# A nanobody against a PqqD family peptide chaperone

The surface covered by this nanobody had two parts: an exposed strand, and a neighbouring helix carrying both acidic and hydrophobic side chains. The target was the HPr-rel-A system PqqD family peptide chaperone from Sphaerotilaceae.

Target sequence: MIHWRLGGLTSLHWQHFDGDWVIYDDGSGQTLAADPVIAGALMALESGCSTLADIEAQVRRDLQIDADGDLNERLADGLAFLSQIGLIEAGAE

Starting nanobody: QVQLVESGGGLVQPGGSLRLSCAASGSSFSGPKMGWYRQAPGKQRELVAHIRISGKIKYADSVKGRFTISRDNAKNTVYLQMNSLKPEDTAVYYCNERVVDIGVRYVGDPREYESWGQGTQVTVSS

Structure prediction before any mutation:
């Protein structure tokens, strides 16, 4: 089971517009465009969620998503991408 | 521009093994979905296996239990270990990388929607 957390140097700045988010990370200088699902995942991490299951549950609550069969897969891919670019980190245990 | 370079093909006897590698160059990050397709003479190209950036894997039924796909995101490389090879596995094997809509991207990311390698021949014959 992967426990995700924000990277040690990650410092996010958020700008919402037109239903999506633009996110700037001071730590890396990276700018991202994220839909509400991935933005919600990052917010869940900021609030203390760490596992895919907890993040998914929080995103479903926050966005009122009851029946999206692809949500778990979308979140898993999104978290892995965010890890690849250094915004989040995987911990063991 | 992403370029995919396959290696590891060749001639092998039935029951033998080969390991294919595909290195992606021209991008700092691995594609969201990478995989292997194959095309035998006179047939359509078919999926062999793919692996998503999350690690989720899909195999064609004809290769389950014999082939193993893996990836090394730090090296932008995908591997296909082929065991218990059969004459029907004879084909040109192509590496593929696809951008998948995962709901997040770099602003200004130039990555192409889909890229193919040139292919590597695998021949299983006594």
């Amino acid at each position: 089971m992967i426990h995700w957390r924000l990277g040690g140097l990650t410092s996010l700045h958020w700008q919402h517009f037109d239903g999506d988010w633009v996110i700037y990370d001071d730590g890396s200088g990276q700018t991202l465009a994220a839909d509400p699902v991935i933005a919600g995942a990052l917010m869940a991490l900021e609030s203390g969620c760490s596992t895919l299951a907890d993040i998914e549950a929080q995103v479903r609550r926050d966005l009122q998503i009851d029946a999206d069969g692809d949500l778990n897969e979308r979140l898993a891919d999104g978290l892995a991408f965010l890890s690849q670019i250094g915004l989040i980190e995987a911990g063991a245990e | 521009q992403v370029q995919l370079v396959e290696s590891g093909g060749g001639l092998v006897q039935p029951g033998g093994s080969l390991r294919l590698s595909c290195a992606a160059s021209g991008s700092s990050f691995s594609g969201p979905k990478m995989g292997w397709y194959r095309q035998a003479p006179g047939k359509q190209r078919e999926l062999v296996a793919h692996i998503r950036i999350s690690g989720k894997i899909k195999y064609a039924d004809s290769v389950k239990g014999r082939f193993t796909i893996s990836r090394d995101n730090a090296k932008n490389t995908v591997y296909l270990q082929m065991n218990s090879l059969k004459p029907e596995d004879t084909a040109v094997y192509y590496c593929n990388e696809r951008v998948v809509d995962i709901g997040v991207r770099y602003v200004g990311d130039p990555r192409e929607y889909e890229s193919w390698g040139q292919g590597t021949q695998v021949t299983v014959s006594s």

Numbering runs sequentially along each chain, without an antibody scheme. All structures and binding outcomes here were computed, and none was measured in an assay.

Initially, binder residues 103–107 in CDR3 ran alongside target T31–D35. The binder's CDR2 met the helix between target E73 and Q84, while F29 in CDR1 rested against target Q84 and I85. Each round mutated the current lead, the best design so far, and was compared with it.

## Round 1: G103→T

The G103→T mutation severely compromised predicted affinity. In CDR3, G103 had formed a backbone hydrogen bond with target D35, but the variant could not be placed confidently. A branched side chain may have restricted the backbone shape that bond needed.

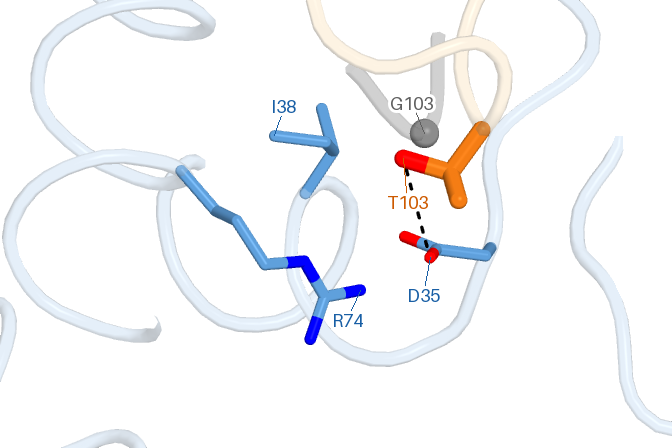
G103→T near target D35, I38 and R74, with the old side chain gray, the new one orange and target residues blue. Throughout, dashed lines are the polar contacts of just the one model drawn; some don't hold up in repeat predictions, and the text doesn't count them.

## Round 2: V104→Y

Against the current lead, V104→Y was predicted to bind far more weakly. This CDR3 valine had nestled among target L32, I38 and F81. No reliable pose emerged with tyrosine, whose ring was probably too large for that hydrophobic pocket.

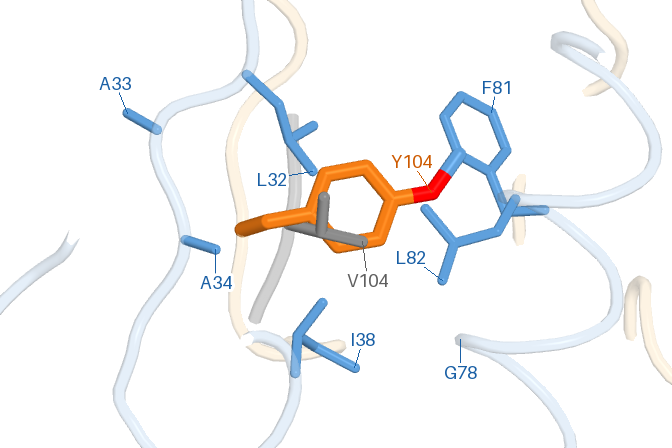
V104→Y among target L32, I38, F81 and their neighbours.

## Round 3: G103→D

By the model's reckoning, G103→D made a much weaker binder. Where glycine had bonded to the backbone of target D35, aspartate left the pose uncertain. Repulsion between acids was possible, but neutral threonine had also fared badly, pointing toward shape.

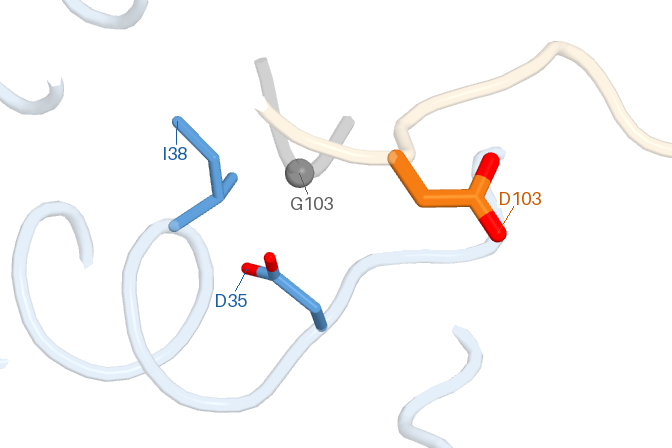
G103→D beside target D35 and I38.

## Round 4: V104→D

The V104→D mutation sharply reduced predicted affinity. Valine's contacts with target L32, I38 and F81 gave way to an unresolved binding mode. Burying a charge among hydrophobic side chains strips away its water with nothing in return, a likely cost here.

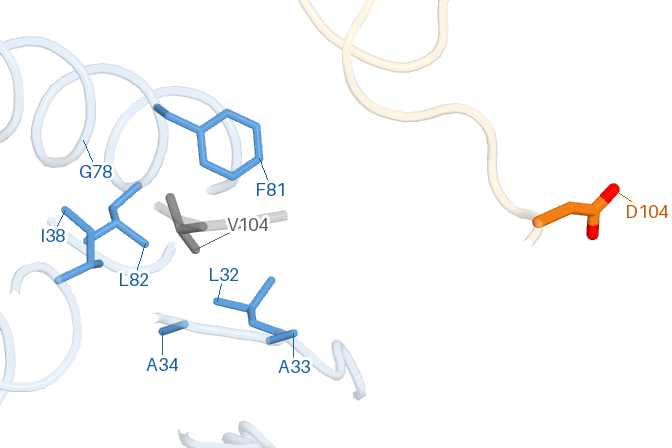
V104→D laid onto the earlier design's pose, near target L32, I38 and F81.

## Round 5: G103→K

Compared with the current lead, G103→K was far weaker in the prediction. Lysine might have complemented target D35, glycine's backbone partner, yet it produced no dependable pose. With neutral, negative and positive replacements all disfavoured, the position seemed to need glycine's smallness or flexibility.

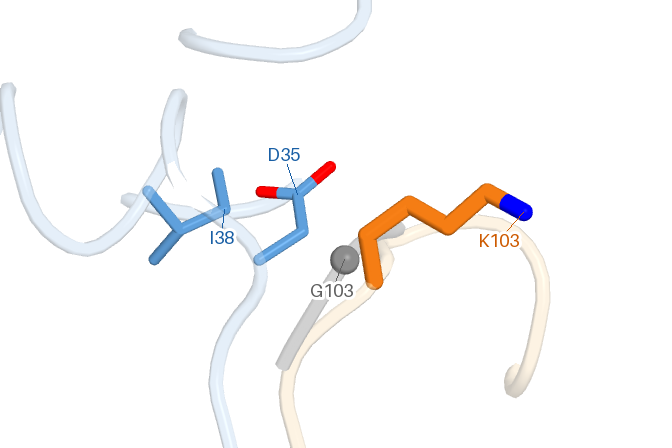
G103→K beside target D35 and I38.

## Round 6: I53→N

The model judged I53→N a weaker binder. In CDR2, I53 had lain against target D77, A80, F81 and Q84. The variant had no convincing placement, perhaps because a polar amide covered this partly hydrophobic stretch of helix poorly.

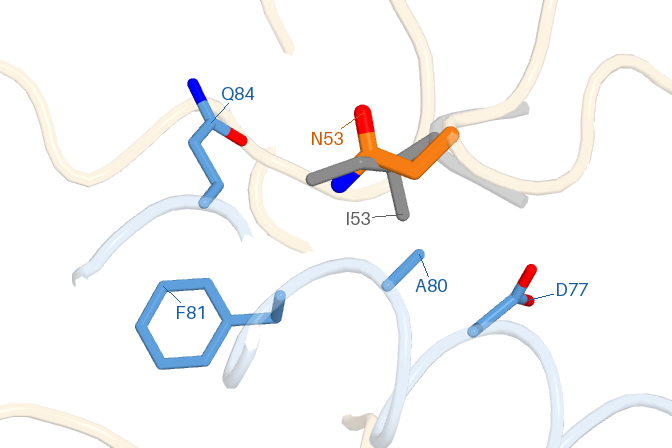
I53→N facing target D77, A80, F81 and Q84.

## Round 7: Y106→F

The Y106→F mutation boosted predicted affinity and was carried forward. Losing the hydroxyl cost this CDR3 residue its hydrogen bond to target Q30. The ring still touched target Q30 and L32 and now reached F81 and I85, suggesting that it had settled further into the hydrophobic patch.

Elsewhere, binder N73 gained a backbone hydrogen bond to target Q84, and binder R111 a salt bridge with target D20. Binder F29 lost contact with target Q84 and I85.

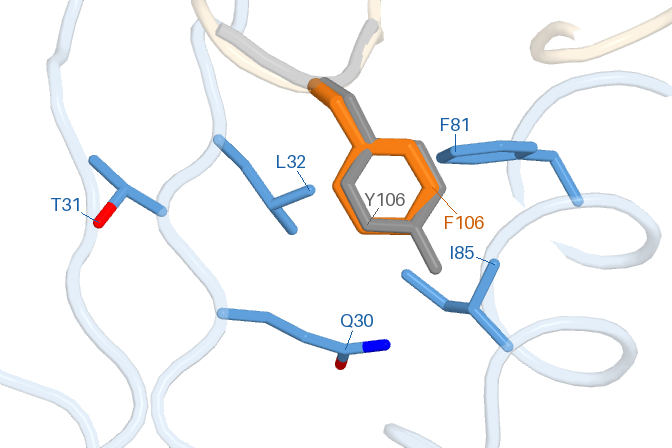
Y106→F among target Q30, T31, L32, F81 and I85.

## Round 8: R105→K

R105→K and the current lead were about equivalent in predicted binding, so arginine stayed. Lysine kept this CDR3 position's backbone hydrogen bond with target A33 but not its packing there, and binder K56 stopped packing against target E73. Preserving the backbone bond and positive charge apparently sufficed.

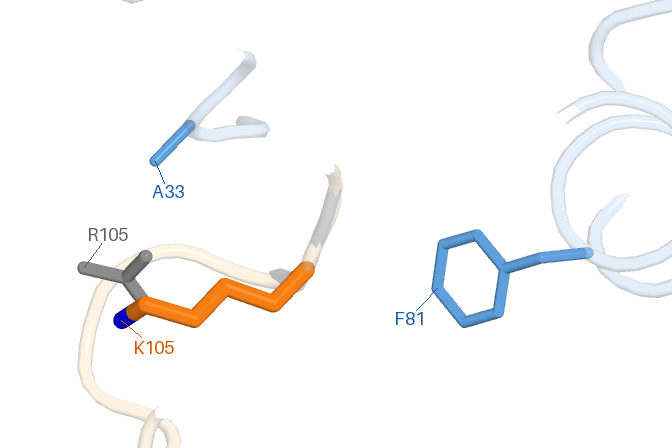
R105→K near target A33 and F81.

## Round 9: R105→L

In the model, R105→L bound far more weakly than the current lead. Arginine had bonded to and leaned on target A33, whereas leucine yielded no trustworthy pose. Given lysine's result, a long, positive side chain seemed to matter, although no salt bridge accounted for this.

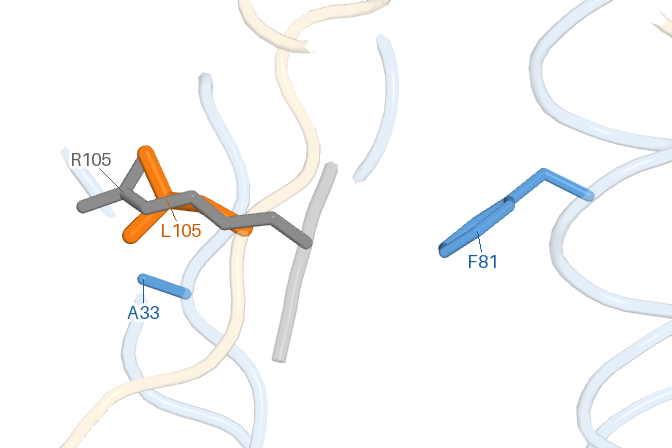
R105→L near target A33 and F81.

## Round 10: P32→I

The P32→I mutation raised predicted affinity, giving a new lead. In CDR1, proline had made no consistent target contact, while isoleucine rested against target D77, plausibly extending the covered surface. The gain came despite the loss of three contacts: binder K56 packing against target E73, and the bonds from binder N73 and R111.

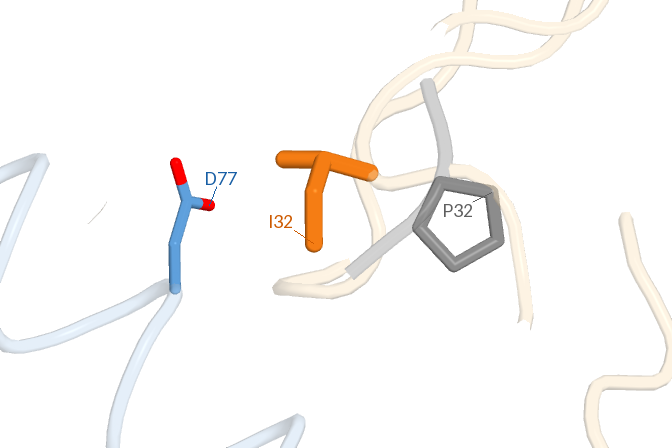
P32→I beside target D77.

## Round 11: V104→L

Set against the current lead, V104→L was computed to be far weaker. Leucine retained valine's contacts with target L32, I38 and F81 and added L82, and binder N73 regained its bond to target Q84. However, binder I102 lost contact with target F81. One extra carbon and different branching may have been enough to disturb the loop's fit.

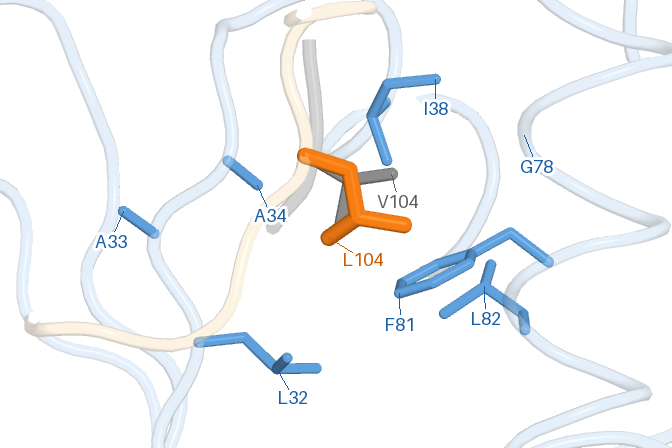
V104→L among target L32, I38, F81, L82 and their neighbours.

## Round 12: K56→R

By the model's estimate, K56→R was a stronger binder, and it became the current lead. This CDR2 position exchanged a salt bridge with target E73 for a hydrogen bond to target N72. Arginine's longer reach may have suited the end of the helix, though the exchange alone did not explain the gain.

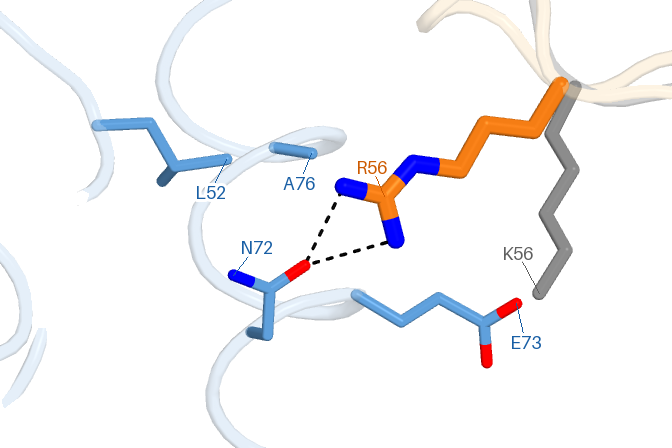
K56→R near target L52, N72, E73 and A76.

## Round 13: V104→L

Repeated on the lead that now carried R56, V104→L again cut predicted affinity sharply. Leucine touched target A34 and L82 as well as valine's three partners, while binder I102 again lost target F81. The additional contacts probably reflected crowding.

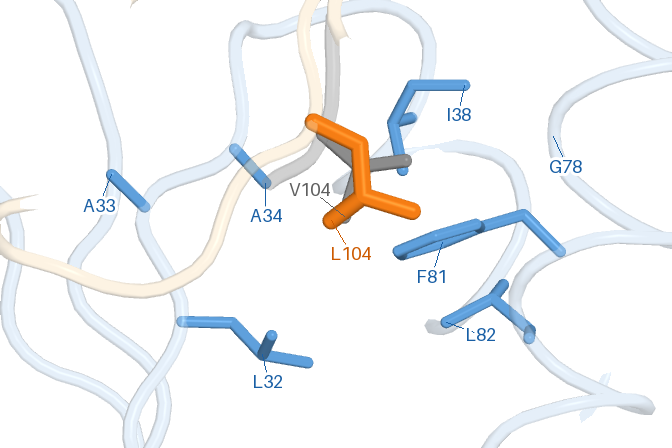
V104→L among target L32, A34, I38, F81, L82 and their neighbours.

## Round 14: I53→K

Relative to the current lead, I53→K was expected to bind far more weakly. Isoleucine had covered target D77, A80 and F81, and lysine gave no credible pose despite the nearby acid. Together with asparagine's result, this suggested a need for hydrophobic packing.

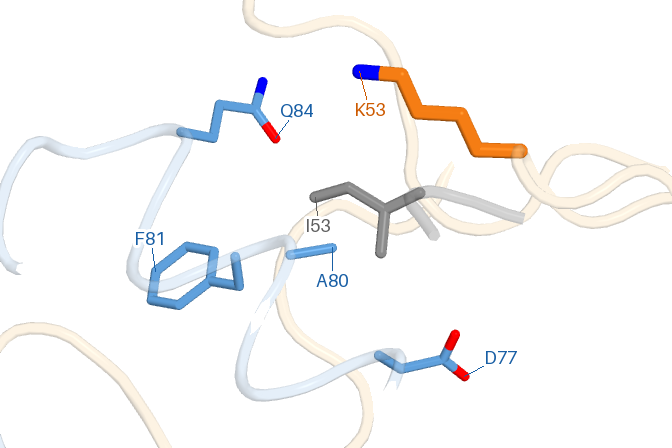
I53→K facing target D77, A80, F81 and Q84.

## Round 15: I32→K

The model rated I32→K a weaker binder than the current lead. Isoleucine's contact with target D77 disappeared, and lysine, like the original proline, found no lasting partner. Binder R52 already paired with that acid, so a second positive charge may have had little to offer.

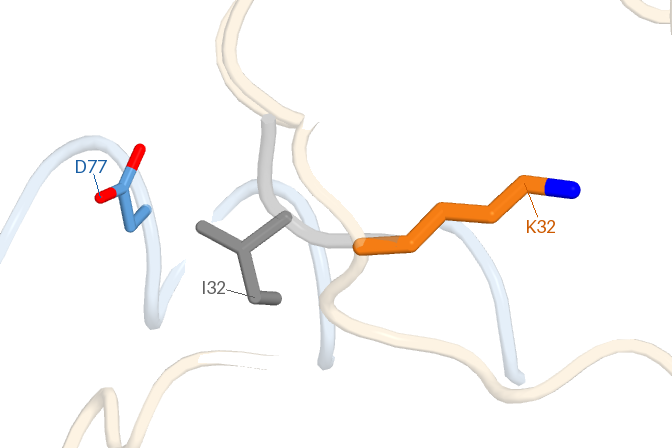
I32→K beside target D77.

## Round 16: R105→E

The R105→E mutation greatly lowered predicted affinity. The backbone bond to target A33 survived, but packing there was lost, as was binder F106's contact with target F81. Lysine had given up the same A33 packing harmlessly, so charge was the likelier cause, perhaps because this target is acidic overall.

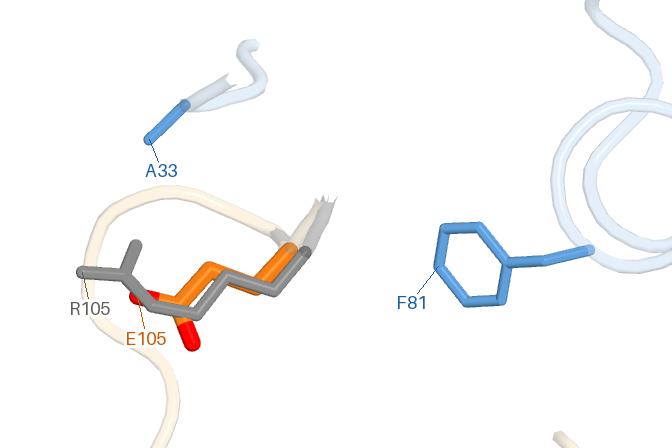
R105→E near target A33 and F81.

## Round 17: I102→L

Measured against the current lead's prediction, I102→L came out weaker. In CDR3, leucine preserved isoleucine's contacts with target D77 and F81 and added G78. These contacts did not explain the decline, though isoleucine's branch near the backbone may have steadied the loop.

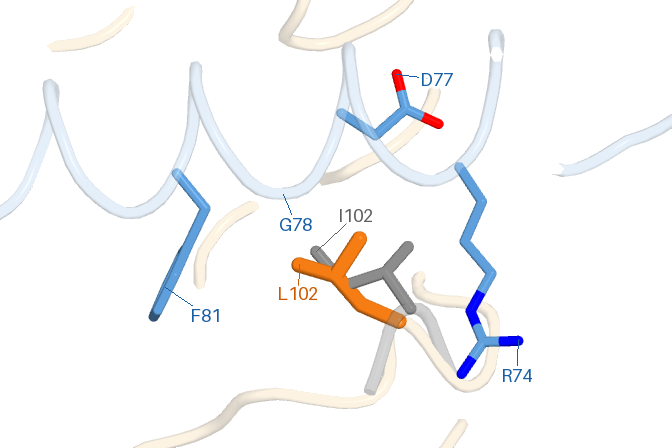
I102→L near target R74, D77, G78 and F81.

## Round 18: R56→Y

As modelled, R56→Y was a weaker binder than the current lead. Tyrosine kept the hydrogen bond to target N72 and packed against target E73, while binder S54 gained packing on target D77. However, binder R52 lost its salt bridge and packing with E73, and binder I32 left D77. The ring seemed to have unsettled its neighbours.

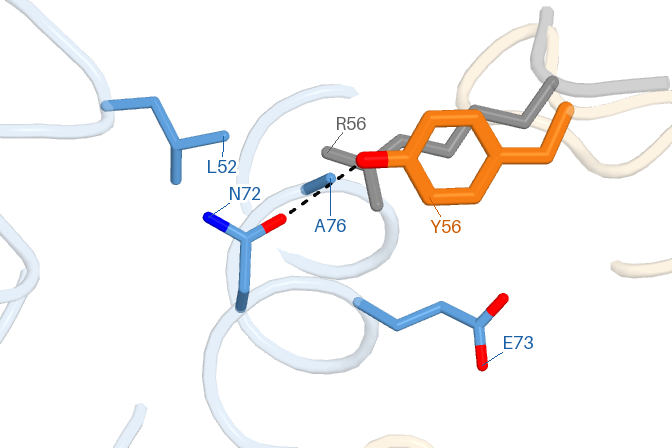
R56→Y near target L52, N72, E73 and A76.

## The resulting design

The best design combined P32→I + K56→R + Y106→F. It was predicted to bind far better than the starting nanobody, with a confidently modelled interface.

Final sequence: QVQLVESGGGLVQPGGSLRLSCAASGSSFSGIKMGWYRQAPGKQRELVAHIRISGRIKYADSVKGRFTISRDNAKNTVYLQMNSLKPEDTAVYYCNERVVDIGVRFVGDPREYESWGQGTQVTVSS

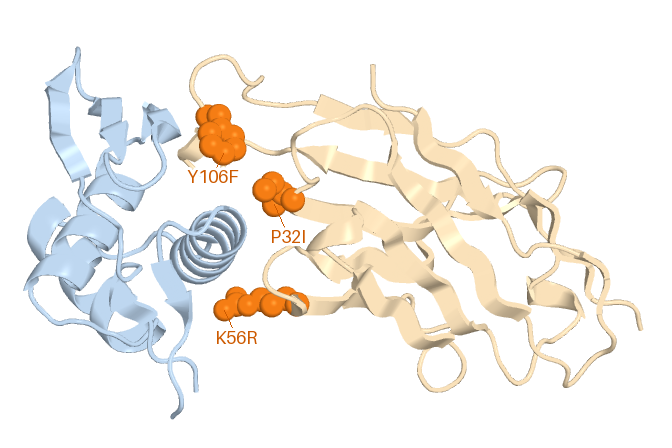
The final complex, with the target pale blue, the binder pale orange and the side chains that differ from the start as orange spheres.

## What this target wants from a binder

Along the strand, the predictions favoured a CDR3 whose G103, R105 and V107 made backbone hydrogen bonds to target D35, A33 and T31, respectively. Position 103 did best as glycine, and position 105 as arginine or lysine.

Around target F81, they favoured precisely shaped hydrophobic side chains on the binder: isoleucine at 53 and 102, valine at 104 in the pocket bordered by target L32 and I38, and phenylalanine at 106, reaching target I85.

Along the helix, the preferred binder had isoleucine at 32 against target D77 and arginine at 56 bonding to target N72. Binder R52 paired with target E73 and D77, while binder S54 and S30 hydrogen-bonded to target D77 and Q84, respectively, though these three binder positions were never varied.

The predictions argued against adding a side chain at binder position 103, bulk or charge at 104, polarity at 53, or leucine at 102. They also disfavoured lysine at 32, tyrosine at 56, and losing the positive charge at 105. Extra contacts or an apparently complementary charge were not enough to improve predicted binding.